Engineer: The target is a glutaredoxin family protein from Cyanophyceae.

Target sequence: MKLILYTKPGCHLCEGLQEKLEQIQNDPESSCKFDLELRDITTREEWFLAYEYEVPVLFAAEETTTNGSKRQAEKPIPRPSPRIGVKKLEQMLQQYL

Starting nanobody, numbered sequentially: QVQLQESGGGLVQSGGSLRLSCAASRNDVDFIEMGWYRQAPGNQRELVASIAKDGRTRYVDSVKGRFTISRDIAENTVYLQMNSLNPEDTAVYYCKGITLRNGVLDYYWGKGTQVTVSS

Folding the sequences together gives this model.
């Protein structure tokens, strides 16, 4: 599974969520196994247009095949509370595995 | 499902002009951005020009002053006017459309149209 996190420089809420995701990712005891892809919205205009006022935005991504072509299926993950604990965030992410 | 279809490619002599068109198969799809990319053999696909729904445009430096992007929002069509063509512009030109629906970005590509500029 891949997680996609849309961020921007200076976004403290983005930094906090990223840190928690990295703690889960780096915990050998965690059952949540994922790759984390960071997307800085300032590097692509369509990301900026879409998410400037929405960051942090989190997706779960899986590859699917449609008409013989591979496509990455992205499912939005609800924005967690800024105060969510790492353990609770991990439990929430399990719904998307 | 929306599909993008390019037209207007072909063979032209150096210094000539072409106008590319790209029509969406449906008018009820709202693109936040449309654009043109090109790919020459052995190269990666590169941006040529893009236009946002608000009319803001972007161009790669090599085409500034020679190419003009425009769109007809009502007809879901994007155009590329290509003037002063040179052999380095030879490539397959791809139309791209980007939608944003319920917070999800989706990307649409046309099949491409060949542009060949002879010396």
């Amino acid at each position: 599974m891949k997680l996609i996190l849309y961020t921007k420089p200076g976004c403290h809420l983005c930094e906090g969520l990223q840190e928690k995701l990295e703690q889960i990712q780096n915990d050998p005891e965690s059952s949540c196994k994922f790759d984390l892809e960071l997307r800085d919205i300032t590097t692509r205009e369509e990301w900026f247009l879409a998410y400037e006022y929405e960051v942090p935005v989190l997706f779960a991504a899986e590859e699917t095949t449609t008409n013989g072509s591979k496509r990455q299926a992205e499912k939005p993950i609800p924005r967690p509370s800024p105060r969510i604990g790492v353990k609770k965030l991990e439990q929430m992410l399990q719904q998307y595995l | 499902q929306v599909q993008l279809q390019e037209s207007g490619g072909g063979l032209v002599q150096s210094g000539g002009s072409l106008r590319l068109s790209c029509a969406a198969s449906r008018n009820d799809v709202d693109f936040i951005e449309m654009g043109w990319y090109r790919q020459a053999p052995g190269n990666q696909r590169e941006l040529v020009a893009s236009i946002a729904k608000d009319g803001r445009t972007r161009y790669v430096d090599s085409v500034k002053g020679r190419f003009t992007i425009s769109r007809d929002i009502a007809e879901n069509t994007v155009y590329l006017q290509m003037n002063s063509l040179n052999p380095e512009d030879t490539a397959v030109y791809y139309c791209k459309g980007i939608t944003l629906r319920n917070g999800v970005l989706d990307y649409y590509w046309g099949k491409g149209t060949q542009v060949t500029v002879s010396s």

Analyst: Every structure and effect on binding here is computed rather than measured.

Engineer: Assuming the L105Y variant were built, would it beat the starting nanobody at binding?

Analyst: Probably not; it is predicted to fall short. Binder Leu105, in CDR3, rests against the target's helical residues Glu46, Trp47, Ala50 and Tyr51. With tyrosine, no reliable complex emerges, perhaps because the ring is too bulky for that space.

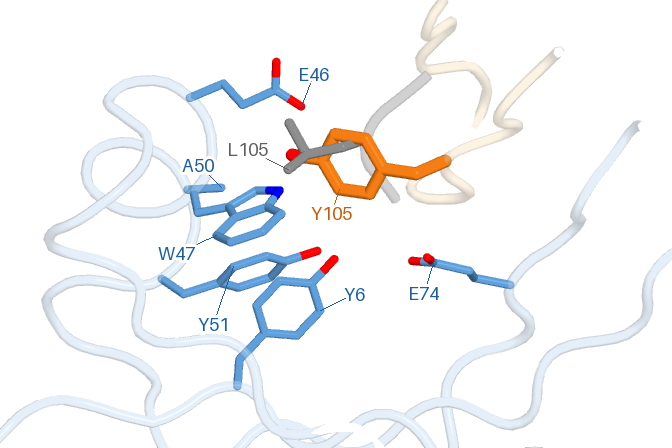
L105Y near target Glu46, Trp47, Ala50 and Tyr51, with the old side chain gray, the new one orange and target residues blue. These views use one predicted model apiece and draw its polar contacts as dashes; only those that persist from model to model count as bonds in the text.

Engineer: What verdict would you give R56F?

Analyst: Unfavourable; predicted binding goes down. Binder Arg56, in CDR2, only grazes target Leu49, yet phenylalanine leaves the binding position uncertain. So faint a contact doesn't explain the loss.

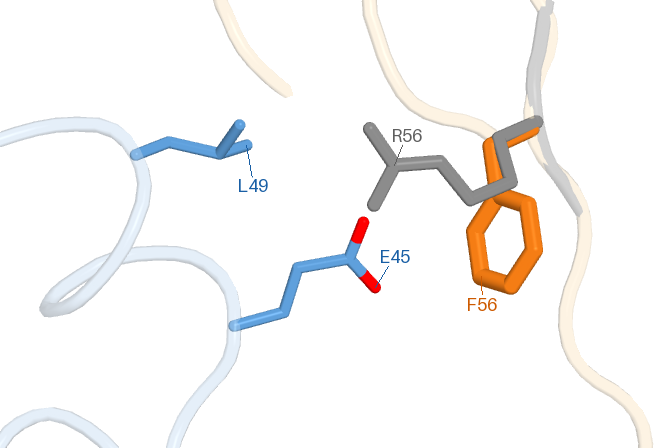
R56F, overlaid on the parent's pose, near target Glu45 and Leu49.

Engineer: Could L105I boost affinity?

Analyst: No, it likely reduces predicted binding. Leucine's fit against target Glu46, Trp47, Ala50 and Tyr51 gives way to an unresolved placement. Isoleucine is the same size but branches nearer the backbone, so shape seems to matter here.

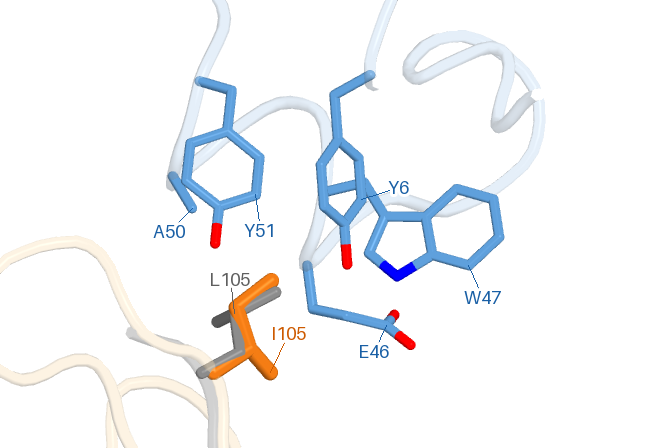
L105I near target Glu46, Trp47, Ala50 and Tyr51.

Engineer: Say whether I98L raises binding.

Analyst: It doesn't; it lowers it in the prediction. Binder Ile98, in CDR3, leans on target Glu46, while the leucine variant has no dependable pose. Again, equal size apparently doesn't mean equal fit.

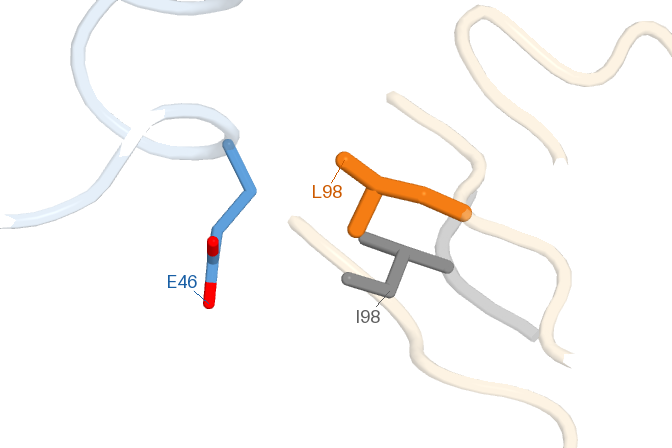
I98L beside target Glu46.

Engineer: Would E33I outdo the parent sequence?

Analyst: Most likely, yes, by a large predicted margin. Binder Glu33, in CDR1, holds a negative charge close to target Glu45 and Glu46. Isoleucine nestles against both and against target Leu49, plausibly replacing repulsion with nonpolar contact, since even glutamate has a hydrocarbon stem. This becomes the parent sequence.

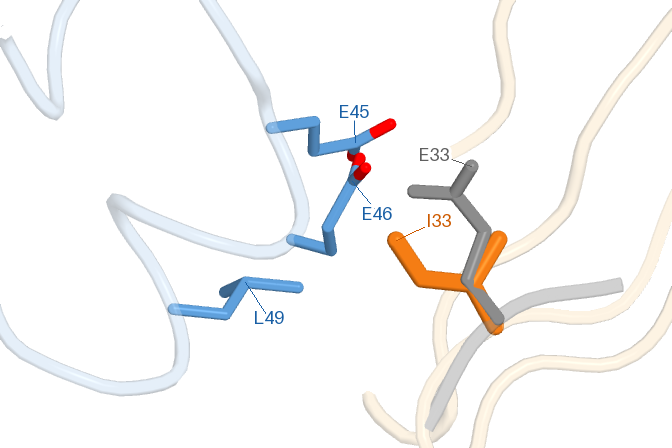
E33I beside target Glu45, Glu46 and Leu49.

Engineer: What is your verdict on I33D with A52R?

Analyst: Very unfavourable; predicted binding drops sharply. Binder Ile33's packing is given up, CDR2's Ala52, which skims target Glu45 and Leu49, becomes much larger, and no credible complex remains. Aspartate may restore the repulsion, or arginine may crowd the site; the pair doesn't separate them.

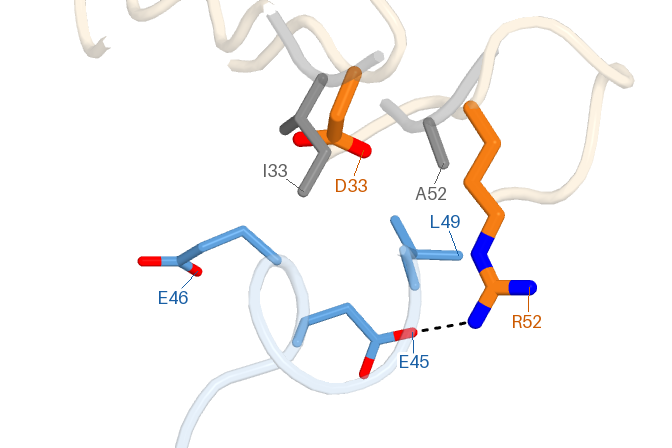
I33D and A52R near target Glu45, Glu46 and Leu49.

Engineer: Could I98L together with D106Y strengthen binding?

Analyst: No, the predictions show a large reduction, with no trustworthy pose. Binder Ile98 contacts target Glu46, whereas Asp106, also in CDR3, has no lasting partner in this parent. I98L already hurts alone in the starting nanobody, so the tyrosine's share is unclear.

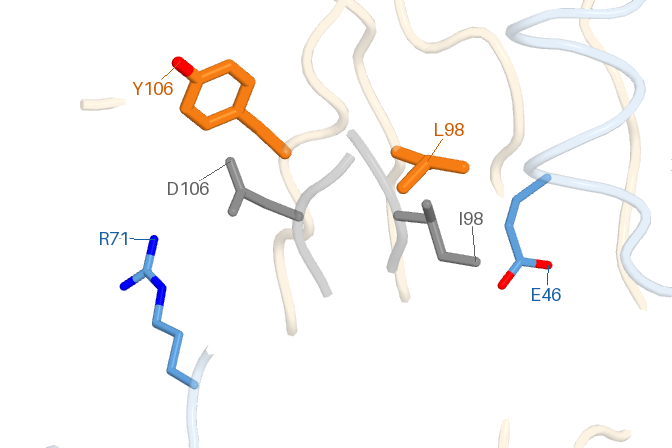
I98L and D106Y with target Glu46 and Arg71.

Engineer: Tell me whether K96R raises binding.

Analyst: It doesn't; predicted binding is flat. Binder Lys96, at the base of CDR3, has no stable target contact, and arginine keeps the charge while merely brushing target Glu46. Binder Ser50 gains a hydrogen bond to target Glu45 without evident benefit. The parent sequence stays.

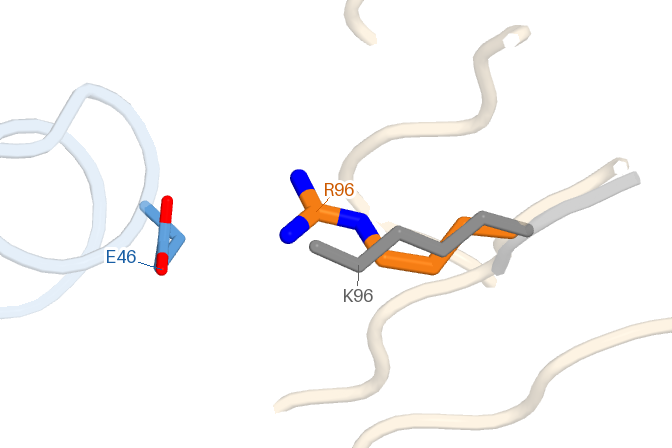
K96R near target Glu46.

Engineer: If the I32V variant were made, would it bind better than the parent sequence?

Analyst: Probably not; it is expected to be weaker. Binder Ile32, in CDR1, lightly touches target Glu46 and Leu49, and the shorter valine reaches only Leu49. The same binder Ser50 bond appears, and these small differences don't clearly account for the decline.

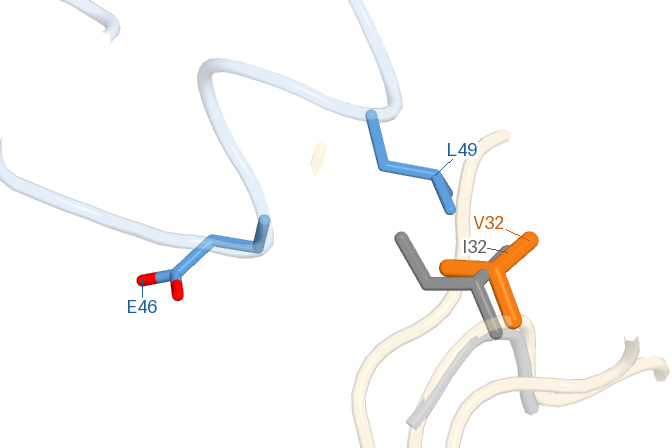
I32V near target Glu46 and Leu49.

Engineer: How would you judge G103L?

Analyst: Favourable; predicted binding goes up. Binder Gly103, in CDR3, offers only a backbone hydrogen bond to target Tyr51. Leucine keeps it and lays a side chain against Tyr51 and the target's loop residue Glu54, probably burying more surface. G103L joins E33I in the parent sequence.

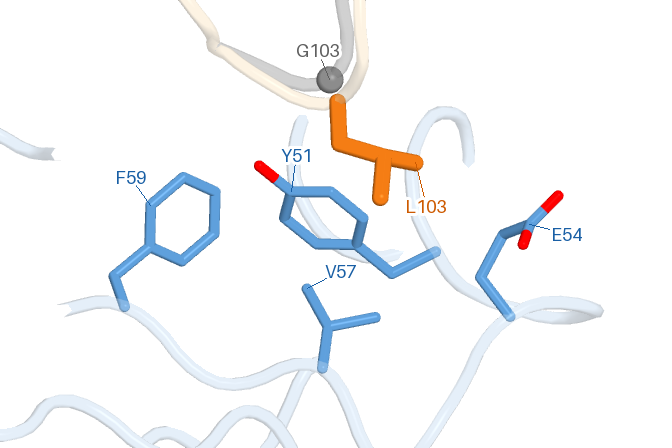
G103L with target Tyr51, Glu54, Val57 and Phe59.

Engineer: Could R58Y plus Y107F improve affinity?

Analyst: No, they likely reduce modelled binding. Binder Arg58, in CDR2, packs and forms a salt bridge with target Glu45, while Tyr107, in CDR3, packs and hydrogen-bonds with target Glu46. Neither replacement keeps a steady contact. Losing the charge, the hydroxyl or both could be responsible.

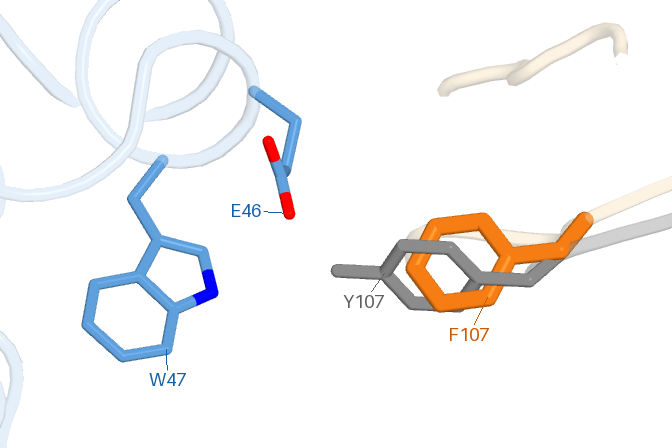
Y107F near target Glu46 and Trp47.

Engineer: Say whether K96R raises binding now that the parent sequence has Leu103.

Analyst: It doesn't; predicted binding is again flat. Neither lysine nor arginine engages the target consistently, and binder Ser50's bond to target Glu45 reappears to no clear advantage. Lys96 stays.

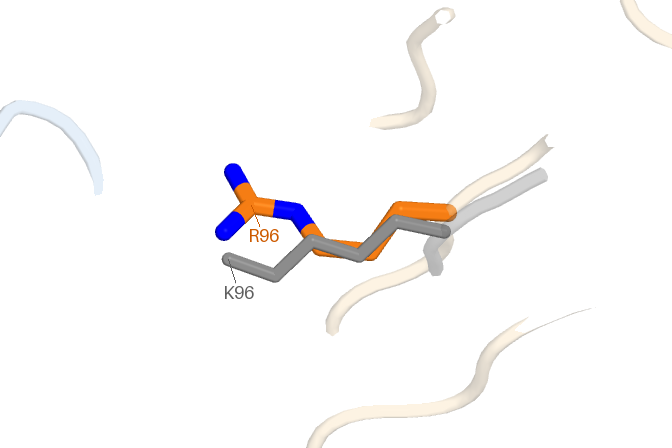
K96R, with no target residue close enough to be drawn.

Engineer: Would an L100W variant beat the parent sequence?

Analyst: Probably not; it is predicted to fall far short. Binder Leu100, in CDR3, sits on target Ala50, and tryptophan touches target Tyr51 as well. The contacts don't explain the drop, though the large ring might strain the loop. Touching more residues need not help.

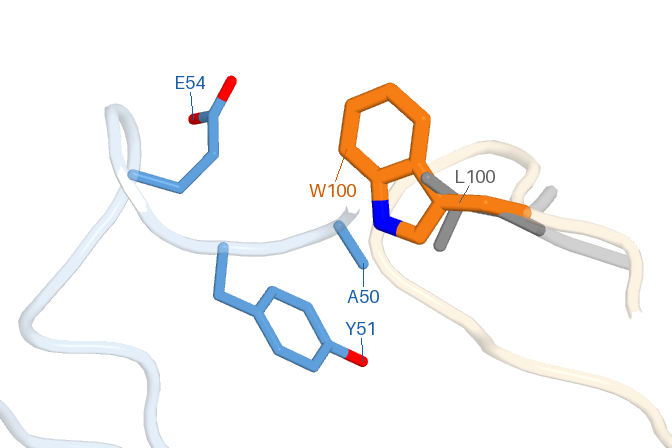
L100W beside target Ala50, Tyr51 and Glu54.

Engineer: What verdict does A52N with N102G get?

Analyst: Favourable; computed binding rises. Where binder Ala52 only skims target Glu45 and Leu49, asparagine's amide donates a hydrogen bond to Glu45. In CDR3, binder Asn102 loses its faint touch on target Pro76 on becoming glycine. The new bond is an attractive explanation, but glycine may also relax the loop, and neither change is isolated. Both enter the parent sequence.

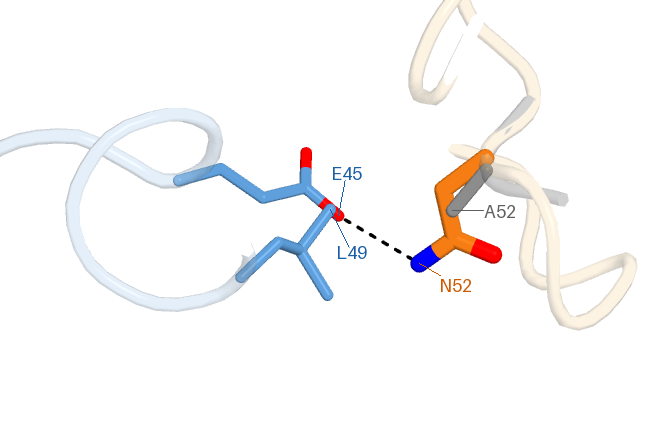
A52N beside target Glu45 and Leu49.

Engineer: Could I33F boost binding?

Analyst: No, it is expected to weaken it. Binder Ile33 spans target Glu45, Glu46 and Leu49, but phenylalanine keeps only Glu45. Neighbouring binder Ile32 also loses the packing it has on target Glu46 in this parent. Being hydrophobic seems insufficient without the right shape.

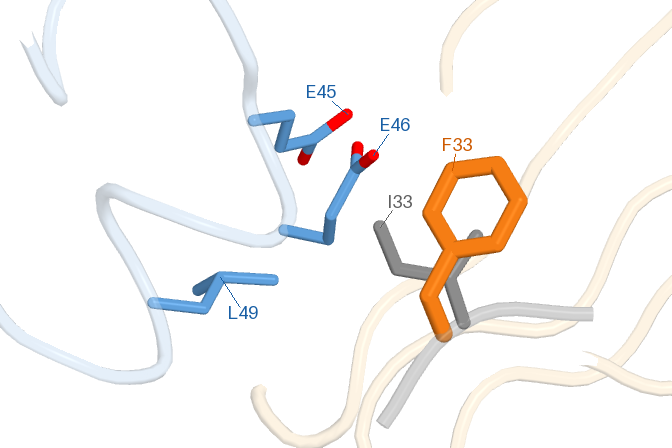
I33F near target Glu45, Glu46 and Leu49.

Engineer: Does R58K raise binding?

Analyst: It doesn't; predicted binding stays level. Lysine preserves binder Arg58's salt bridge to target Glu45, suggesting that either positive side chain serves. The parent sequence keeps arginine.

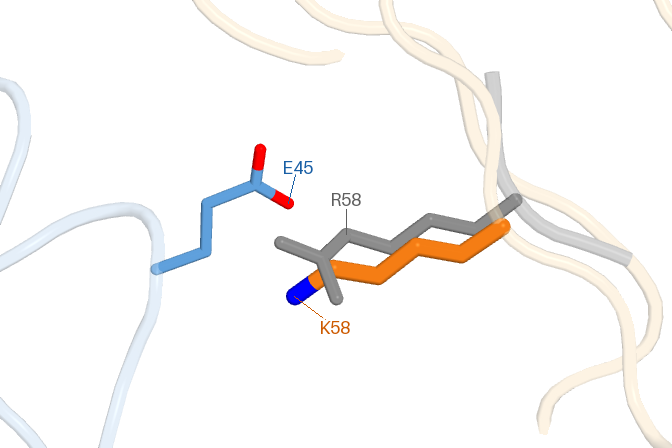
R58K beside target Glu45.

Engineer: Assuming L105G were built, would it surpass the parent sequence?

Analyst: Probably not; the prediction puts it far behind. Glycine removes the binder side chain lying against target Glu46, Ala50 and Tyr51, and the pose becomes unreliable. Along with the tyrosine and isoleucine steps, this suggests a space that needs filling in leucine's particular shape.

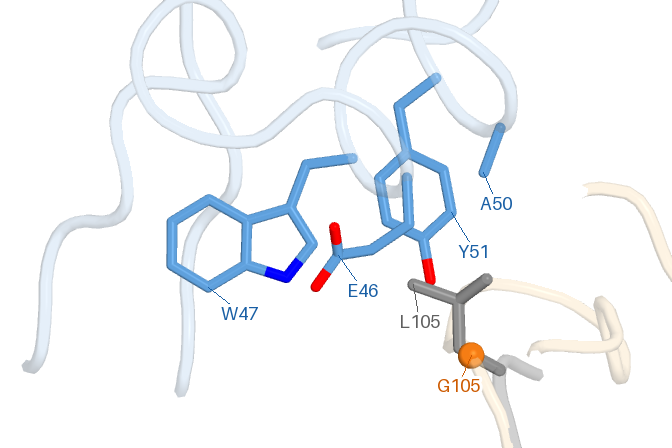
L105G, overlaid on the parent's pose, near target Glu46, Trp47, Ala50 and Tyr51.

Engineer: What verdict would you give I33L with L103G?

Analyst: Strongly unfavourable; predicted binding falls steeply. Binder Leu33 keeps target Glu45 but loses Glu46 and Leu49. Binder Gly103 retains the backbone bond to target Tyr51 but gives up the packing on Tyr51 and Glu54. The nanobody shifts, breaking its Ile32 contact with target Glu46 and its Asn52 bond to target Glu45. Both changes may contribute, in unknown proportions.

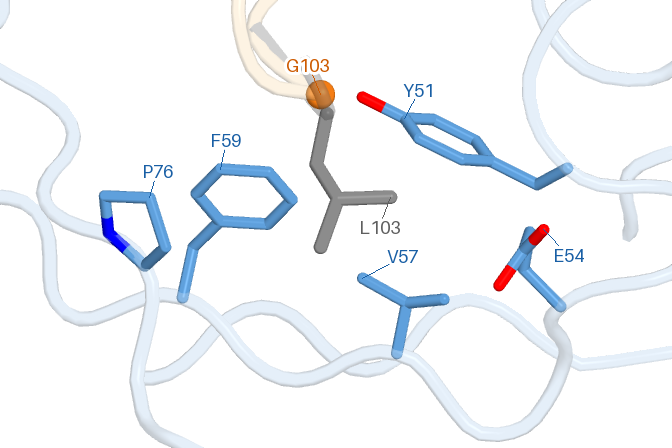
L103G with target Tyr51, Glu54, Val57, Phe59 and Pro76.

Engineer: Which design comes out best overall?

Analyst: The one carrying E33I, A52N, N102G and G103L. It is predicted to bind far better than the starting nanobody, with a confidently modelled interface.

Final sequence: QVQLQESGGGLVQSGGSLRLSCAASRNDVDFIIMGWYRQAPGNQRELVASINKDGRTRYVDSVKGRFTISRDIAENTVYLQMNSLNPEDTAVYYCKGITLRGLVLDYYWGKGTQVTVSS

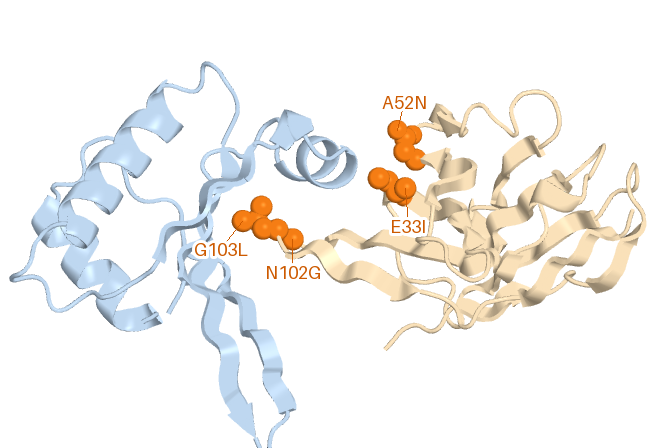
The whole final complex, with the target pale blue, the binder pale orange and side chains that differ from the start as orange spheres.

Engineer: What does this target want from a binder?

Analyst: The predictions favour closely fitted aliphatic side chains along the target's helical patch from Glu45 to Tyr51, with polar partners for its two glutamates. On the binder, that means isoleucine at 33 across target Glu45, Glu46 and Leu49, and isoleucines at 32 and 98 against Glu46. It also means leucine at 100 on target Ala50, at 103 on Tyr51 and Glu54, and at 105 on Glu46, Ala50 and Tyr51. Binder Val104 covers target Pro76, though no step varies it.

For polar partners, the predictions favour arginine or lysine at binder 58 and asparagine at 52 for target Glu45, and tyrosine at 107 for Glu46. The support for 52 and 107, and for needing a charge at 58, comes from paired changes.

They disfavour an acidic residue at binder 33, aromatic replacements at 33, 56, 100 or 105, and glycine at 103 or 105. Even swapping leucine and isoleucine at 98 or 105 costs predicted binding, so match shape as well as chemistry.